Interviewer: The target is a 4,5-dioxygenase from Pseudomonadota: MIPADPARRSGESPAVESWHAHVYFDAATRDAAWALRERIVATFGAAMQMGRFHERPVGPHPRWSYQVAFKPEEFARIATWLALHHDGLDVFLHPNTGDALTDHRDRAIWIGRSHVLDLAVLGG

The starting binder is an antibody Fv, numbered sequentially along each chain: VH: EVQLVQSGAEVKKPGSSVKVSCKASGYTFSSYYISWVRQAPGQGLEWMGEIFPKFGLTYYAQKFQGRVTITADESTSTAYMELSSLRSEDTAVYYCARSMTDTTVFDYWGQGTLVTVSS VL: NFMLTQPHSVSESPGKTVTISCTRSSGSFLIHPLQWYQQRPGSAPTTVIYRRDPRPSGVPDRFSGSIDSSSNSASLTISGLKTEDEADYYCQSTDDRGELIVFGGGTKLTVL

Modelled complex:
């Protein structure tokens, strides 16, 4: 299904203000997820912002997770590193354009296995 | 639009308890943290604790552990903060604030509730 | 289990630049979020900087945030100072897991 107004787009795209990468884990992989978190901080420092370490499914995420936030300029470096060093943990990446539902539903990038998100929480 | 509307001012005696409400609207209540922050007259902001309503998950500042209870009622989209064994130094404006799940950014604040503890 | 330390007050003339510091006693601003709030008398606080340097919509670009990891300190800088900037300013951060939230003691900005 093509969006209602794709013909009005003349090469313009919404601005990507930032990216989020969500590292997914569970009780069995908790220690591995924490170790990866420490490596991300050690590798990227001020180039990213580390979020809360959630030992529960929060927001749209069906697994335990933590967020790594970064500016678009860092995408190539951080996404490449995560692809090489995710240590078997699944990672959900999405842009932030001001349209959270579209960003999570239609613009997802997965390192490892993909998961079904709880998109209902994003609609309000 | 997101709104947090708090219950009205209260005057309490030392040793009693107070329960302040915070009614949320304009968003999915269960999916955001609600924090409670107080400010005594002429003093700074002091974080008391928070709740994630979906799971009833609470965290309390050590200073208030044992005296504060934070609860949420999803059916009314209302959070509550109860502070027991009140003392005169608990006189303050009490705020509720919403934060995003991944950060501690308080993006929306209630209007504040003045609690006066006097004999 | 950490503290955020701010100067009690700062003052500066309109049109000038002021910097308000926030020093973290332990842990690193590199892995912990940093927010800045403005509070005018009689009002609830409002966010002026979140996650180190982004500004919410409606906050003038003369407000900026930065971090100095070598001294484990953060700075809120207000350039082109206006009388309307006279307020109390608070920094905020968390522990490693994001479970404990701490405010700095606050800084009263006076615009002379």
């Amino acid at each position: 299904m093509i969006p209602a107004d794709p013909a009005r787009r003349s090469g313009e795209s919404p601005a990507v203000e930032s990216w989020h990468a969500h590292v997914y884990f569970d009780a069995a992989t908790r220690d591995a997820a924490w170790a990866l978190r420490e490596r991300i901080v050690a590798t990227f420092g001020a180039a990213m912002q580390m979020g809360r370490f959630h030992e529960r499914p929060v927001g749209p995420h069906p697994r335990w997770s933590y967020q790594v936030a970064f500016k678009p300029e860092e995408f190539a470096r951080i996404a490449t590193w995560l692809a090489l060093h995710h240590d078997g943990l699944d990672v959900f990446l999405h842009p932030n354009t001001g349209d959270a539902l579209t960003d999570h539903r239609d613009r997802a990038i997965w390192i490892g296995r993909s998961h079904v998100l709880d998109l209902a929480v994003l609609g309000g | 639009e997101v709104q947090l509307v708090q219950s009205g001012a209260e005057v309490k005696k030392p040793g009693s308890s107070v329960k302040v409400s915070c009614k949320a609207s304009g968003y999915t209540f269960s999916s955001y943290y609600i924090s409670w922050v107080r400010q005594a007259p002429g003093q700074g902001l002091e974080w008391m604790g928070e709740i994630f309503p979906k799971f009833g998950l609470t965290y309390y500042a050590q200073k208030f552990q044992g005296r504060v209870t934070i609860t949420a009622d999803e059916s009314t989209s209302t959070a509550y903060m109860e502070l027991s064994s009140l003392r005169s130094e608990d006189t303050a404006v009490y705020y509720c604030a919403r934060s995003m799940t991944d950060t501690t950014v308080f993006d929306y604040w209630g209007q504040g509730t003045l609690v006066t503890v006097s004999s | 289990n950490f503290m955020l330390t701010q100067p009690h007050s700062v003052s500066e003339s309109p049109g000038k630049t002021v910097t308000i510091s926030c020093t973290r006693s332990s842990g690193s601003f590199l892995i912990h979020p940093l927010q800045w709030y403005q509070q005018r008398p009689g009002s609830a606080p409002t966010t002026v900087i979140y996650r180190r340097d982004p500004r919410p919509s409606g906050v003038p670009d003369r407000f900026s945030g930065s971090i100095d990891s070598s001294s484990n300190s953060a700075s809120l800088t207000i350039s082109g100072l206006k009388t309307e900037d006279e307020a109390d300013y608070y920094c905020q951060s968390t522990d490693d897991r994001g479970e404990l939230i701490v405010f700095g003691g606050g800084t009263k900005l006076t615009v002379l």

Where does it sit on the target?

Designer: Every structure and binding effect here is computed rather than measured. The heavy chain meets the loop from target R52 to V58, with heavy Y33, E50 and D102 gathered around target R52. The light chain covers the helix bearing target W34, R37 and V41, and reaches the strand residues Q49 and Q67. Each step is compared with the template, the best design so far.

Interviewer: Does heavy D102L leave the target bound more firmly than the starting design does?

Designer: No, far less firmly, by prediction. In CDR-H3, the aspartate hydrogen-bonds to target H54 and Q67 while its backbone pairs with that of target R52. The leucine variant has no reliable pose, plausibly because a hydrocarbon side chain cannot satisfy those polar partners.

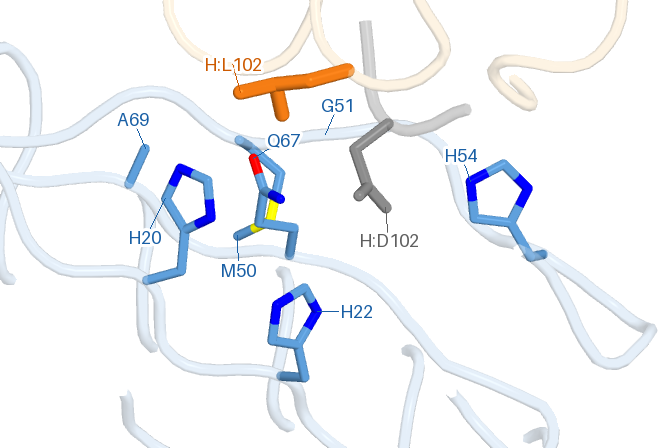
Heavy D102L is shown near target H54 and Q67, with the old side chain gray, the new one orange and target residues blue. The close-ups each come from a single predicted structure, whose polar contacts are dashed; the text goes by what most predictions agree on, which may be fewer bonds.

Interviewer: Does heavy Y33I weaken binding?

Designer: Yes, predicted binding falls sharply. The CDR-H1 tyrosine lies against target R52, and with isoleucine the antibody cannot be placed with confidence. A flat ring probably supports the arginine better than a short, branched chain does.

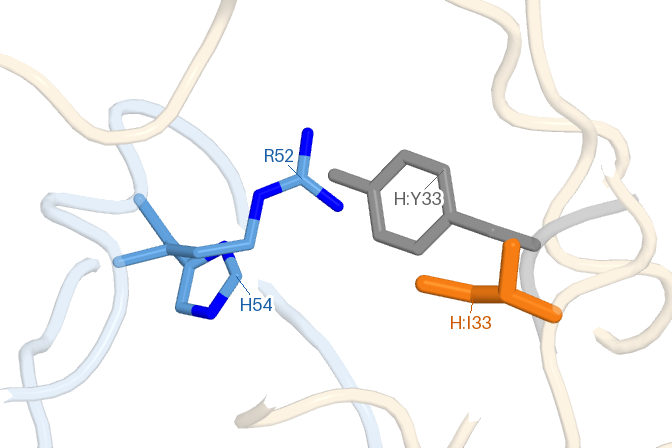
Heavy Y33I is shown beside target R52 and H54.

Interviewer: What is your verdict on heavy T101I with light E99Y: a help, a hindrance, or neither?

Designer: A predicted help, and the pair enters the template. Heavy I101 keeps the threonine's backbone hydrogen bond to target H54 and its packing against V58. In CDR-L3, light E99 has no stable contact, whereas tyrosine rests against target F53 and hydrogen-bonds to its backbone. Both that new contact and a more hydrophobic neighbor for target V58 could help, and this step cannot separate them.

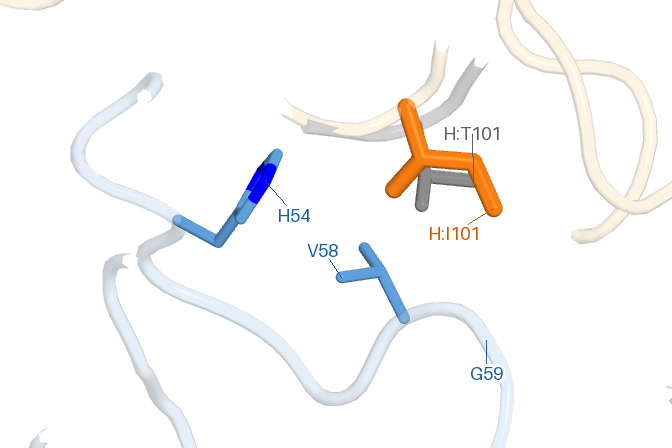
Heavy T101I is shown with target H54, V58 and G59.

Interviewer: Does the light R52N variant bind more tightly than the template?

Designer: No, it is modelled to bind less tightly. This CDR-L2 arginine hydrogen-bonds to the backbone of target M48. Asparagine, probably too short to reach, only grazes target Q49. Light P33 gains packing on target Q49, but heavy T103 loses a backbone hydrogen bond to target R52.

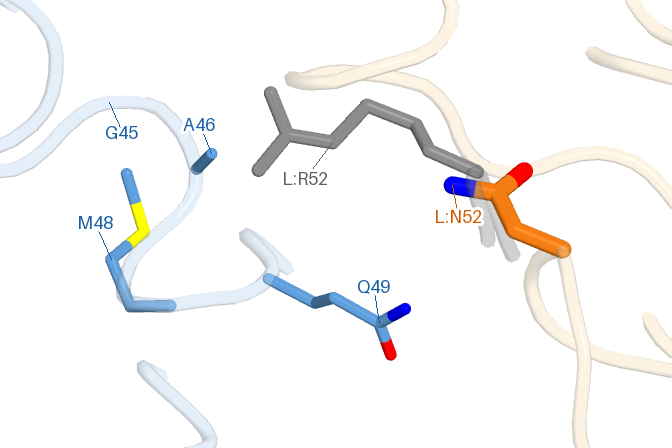
Light R52N is shown near target A46, M48 and Q49.

Interviewer: Heavy T104P: good or bad for binding?

Designer: Good, predicted affinity rises, and the template takes it. Threonine only brushes target R52, while proline packs against it. Heavy M100 replaces heavy T103 as a backbone partner of that arginine, and light Y99 gains a hydrogen bond to target H54. Proline may hold CDR-H3 in a shape that fits.

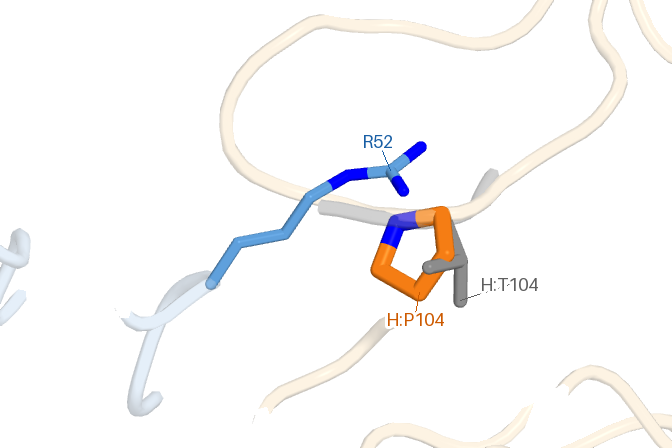
Heavy T104P is shown beside target R52.

Interviewer: Does heavy F55I outperform the template at binding?

Designer: No, they are predicted to perform alike, so phenylalanine stays. Its ring, in CDR-H2, touches target R56 and P57, while isoleucine touches only R56. The packing on P57 seems to contribute little.

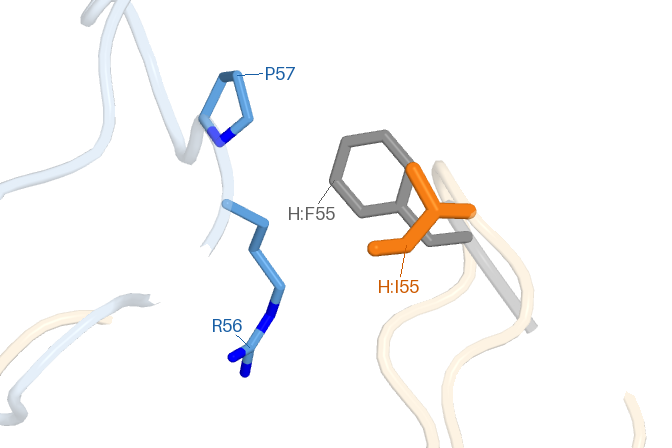
Heavy F55I is shown with target R56 and P57.

Interviewer: Is the target held more firmly with light R97V?

Designer: No, far less firmly in the prediction. The CDR-L3 arginine lies against target W34 and makes a backbone-to-backbone hydrogen bond with target F53. Valine yields no trustworthy pose. It may be too short to cover the tryptophan, or its branching may disturb the backbone pairing.

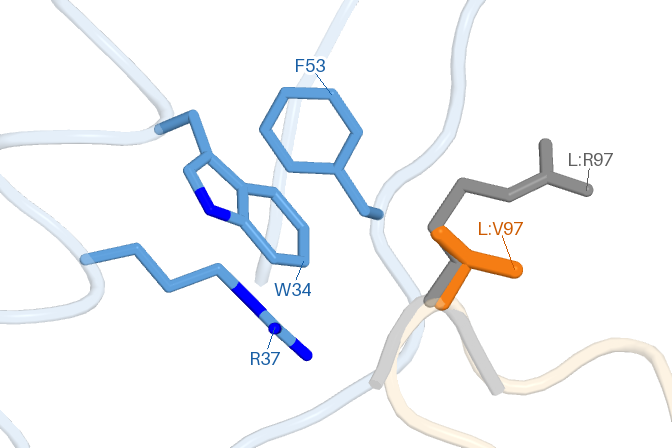
Light R97V is shown with target W34, R37 and F53.

Interviewer: Does light D53E weaken binding?

Designer: No, computed binding looks unaffected, and aspartate stays. Neither acid holds a steady contact here, although light D53 forms a salt bridge with target K71 in the starting model. Elsewhere, light S57 gains a backbone hydrogen bond with target M1, and heavy Y59 loses its bond to target R56.

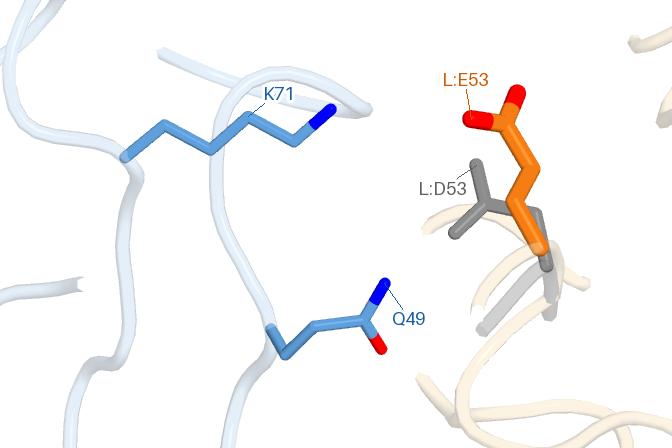
Light D53E is shown near target Q49 and K71.

Interviewer: Is light L30P with light R97L a help, a hindrance, or neither?

Designer: A large predicted hindrance. In the template, light L30 in CDR-L1 covers target G45 and A46, and light R97 engages target W34 and F53. The variant has no dependable pose. The valine result suggests that losing the arginine could be enough, but the proline's share is unknown.

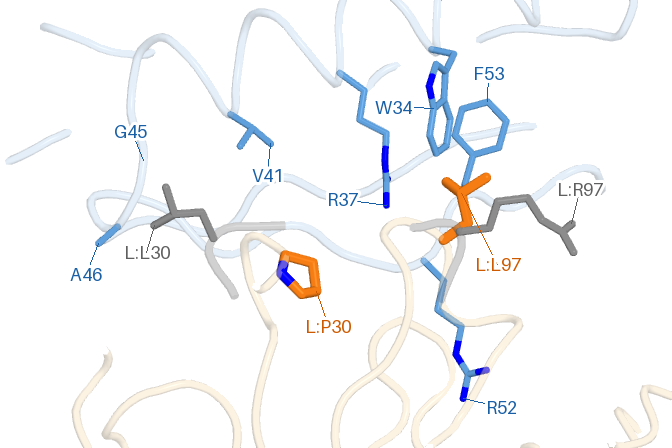
Light R97L and L30P are laid onto the earlier design's pose, near target W34, G45, A46 and F53.

Interviewer: Does the heavy Y33W variant bind more tightly than the template?

Designer: No, about as tightly by prediction, so tyrosine stays. Tryptophan also packs against target R52, though heavy M100 and light Y99 lose contacts with that arginine, and heavy Y59 loses its bond to target R56. Set beside isoleucine, this suggests that an aromatic face is what matters.

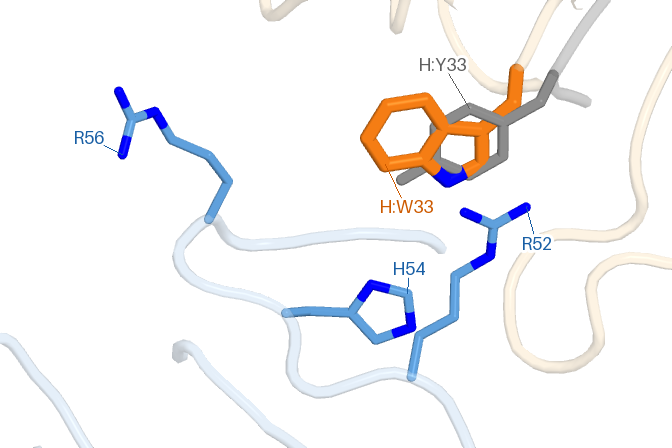
Heavy Y33W is shown with target R52, H54 and R56.

Interviewer: And heavy P104D, good or bad?

Designer: Bad, predicted binding drops. Aspartate still packs against target R52, and heavy I101 gains contact with target G59, but heavy S99, M100 and I101 lose their hydrogen bonds to the arginine. Loop shape appears to matter more here than an opposite charge.

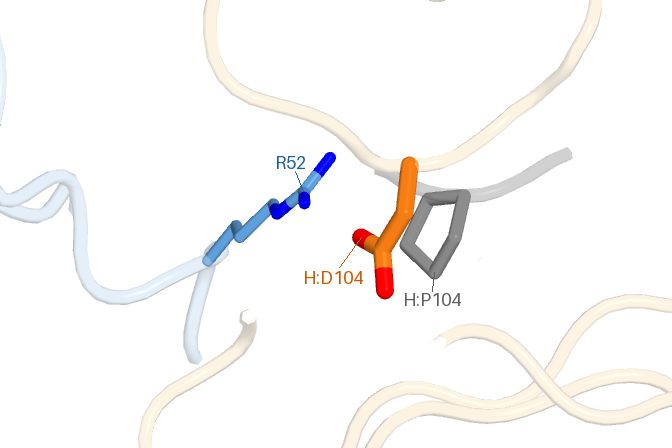
Heavy P104D is shown beside target R52.

Interviewer: Does heavy E50K with light R97D outperform the template?

Designer: No, it is predicted to underperform by a wide margin, with no convincing pose. Heavy E50 forms a salt bridge with target R52, which lysine would be expected to repel. Aspartate at light 97 also removes the long side chain lying on target W34. Either mutation could account for the loss.

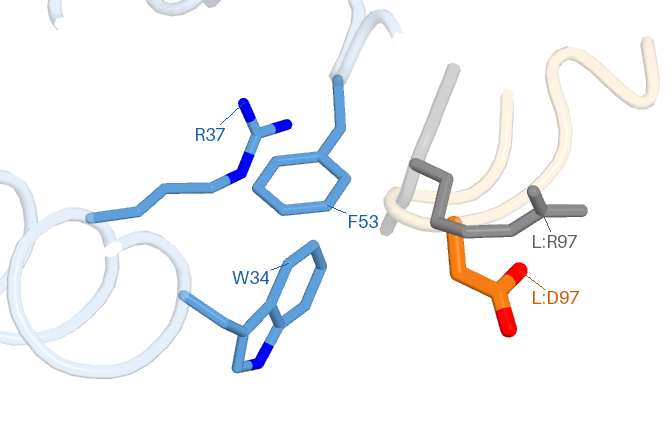
Light R97D is laid onto the earlier design's pose, near target W34, R37 and F53.

Interviewer: Do light I31L and light R52N together hold the target more firmly?

Designer: No, less firmly, as modelled. Leucine keeps the isoleucine's contact with target V41 and adds packing and a backbone hydrogen bond with target R37. Asparagine gives up the hydrogen bonds to target M48 and Q49. Heavy K54 gains a salt bridge with target D118, but some heavy contacts with target R52 and R56 disappear. Light R52N already hurts alone, so it is the likelier cause.

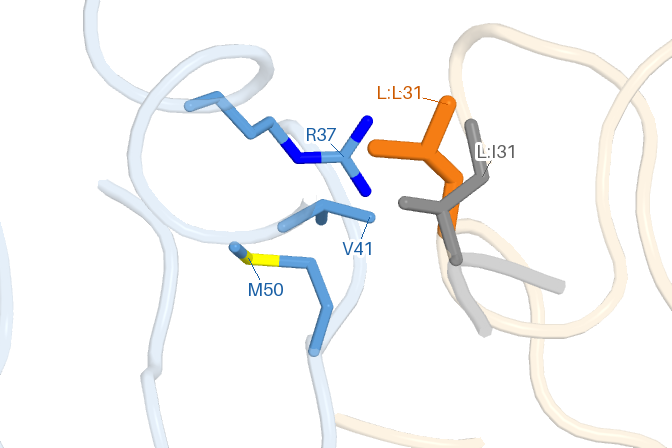
Light I31L is shown with target R37, V41 and M50.

Interviewer: Does light D96K weaken binding?

Designer: No, predicted binding holds steady, and the template is unchanged. Both residues pack against target W34 and make a backbone hydrogen bond to target R37, which may explain why reversing the charge matters little. The bond from heavy Y59 to target R56 is again lost without evident cost.

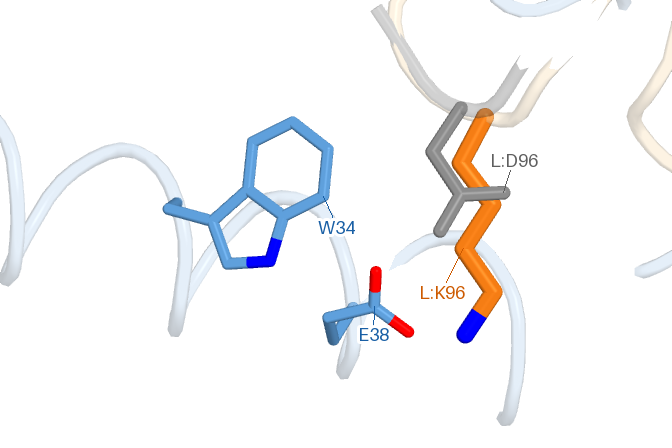
Light D96K is shown near target W34 and E38.

Interviewer: What is your verdict on light R52V?

Designer: A hindrance, the prediction says. Arginine hydrogen-bonds to target Q49 and the M48 backbone, while valine merely skims Q49. Light G98 and Y99 also lose hydrogen bonds to target R52 and H54, respectively. Together with asparagine, this points to a need for both length and hydrogen-bond donors.

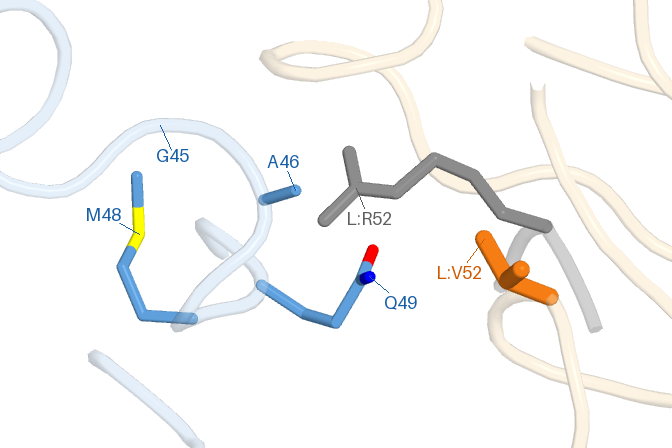
Light R52V is shown near target A46, M48 and Q49.

Interviewer: Does the heavy F55Y variant bind more tightly than the template?

Designer: Yes, it is predicted to bind more tightly, and it becomes the template. The ring stays against target R56, and packing on target P57 gives way to a hydrogen bond with its backbone, though heavy Y59 loses its bond to target R56. The hydroxyl, which phenylalanine and isoleucine both lack, probably supplies the gain.

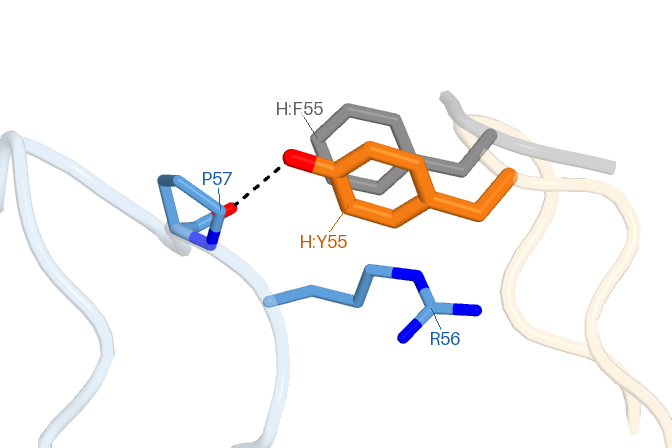
Heavy F55Y is shown with target R56 and P57.

Interviewer: Which design ranks best overall?

Designer: The one carrying heavy F55Y, T101I and T104P with light E99Y, predicted to bind far better than the start: VH: EVQLVQSGAEVKKPGSSVKVSCKASGYTFSSYYISWVRQAPGQGLEWMGEIFPKYGLTYYAQKFQGRVTITADESTSTAYMELSSLRSEDTAVYYCARSMIDTPVFDYWGQGTLVTVSS VL: NFMLTQPHSVSESPGKTVTISCTRSSGSFLIHPLQWYQQRPGSAPTTVIYRRDPRPSGVPDRFSGSIDSSSNSASLTISGLKTEDEADYYCQSTDDRGYLIVFGGGTKLTVL

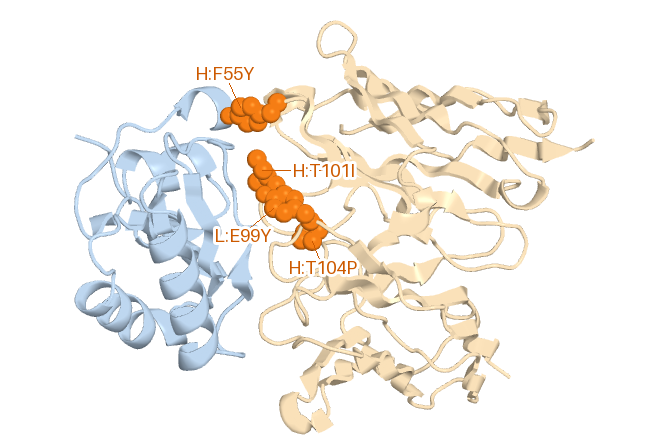
The whole final complex is shown with the target pale blue, the binder pale orange and the side chains that differ from the start as orange spheres.

Interviewer: So what does this target want from a binder?

Designer: The predictions favor surrounding target R52, with an aromatic ring at heavy 33, proline at heavy 104 and hydrogen bonds from CDR-H3. Heavy E50 adds a salt bridge, though no step isolates its value. They also favor aspartate at heavy 102 for target H54 and Q67, tyrosine at heavy 55 for the target P57 backbone, and heavy I101 together with light Y99, facing target V58 and F53. Arginine is preferred at light 52, reaching target M48 and Q49, and at light 97, lying against target W34.

The predictions argue against leucine at heavy 102, isoleucine at heavy 33, aspartate at heavy 104 and shorter replacements for either of those light arginines. Light 53 and 96 look more tolerant, accepting glutamate and lysine respectively with little change in expected binding.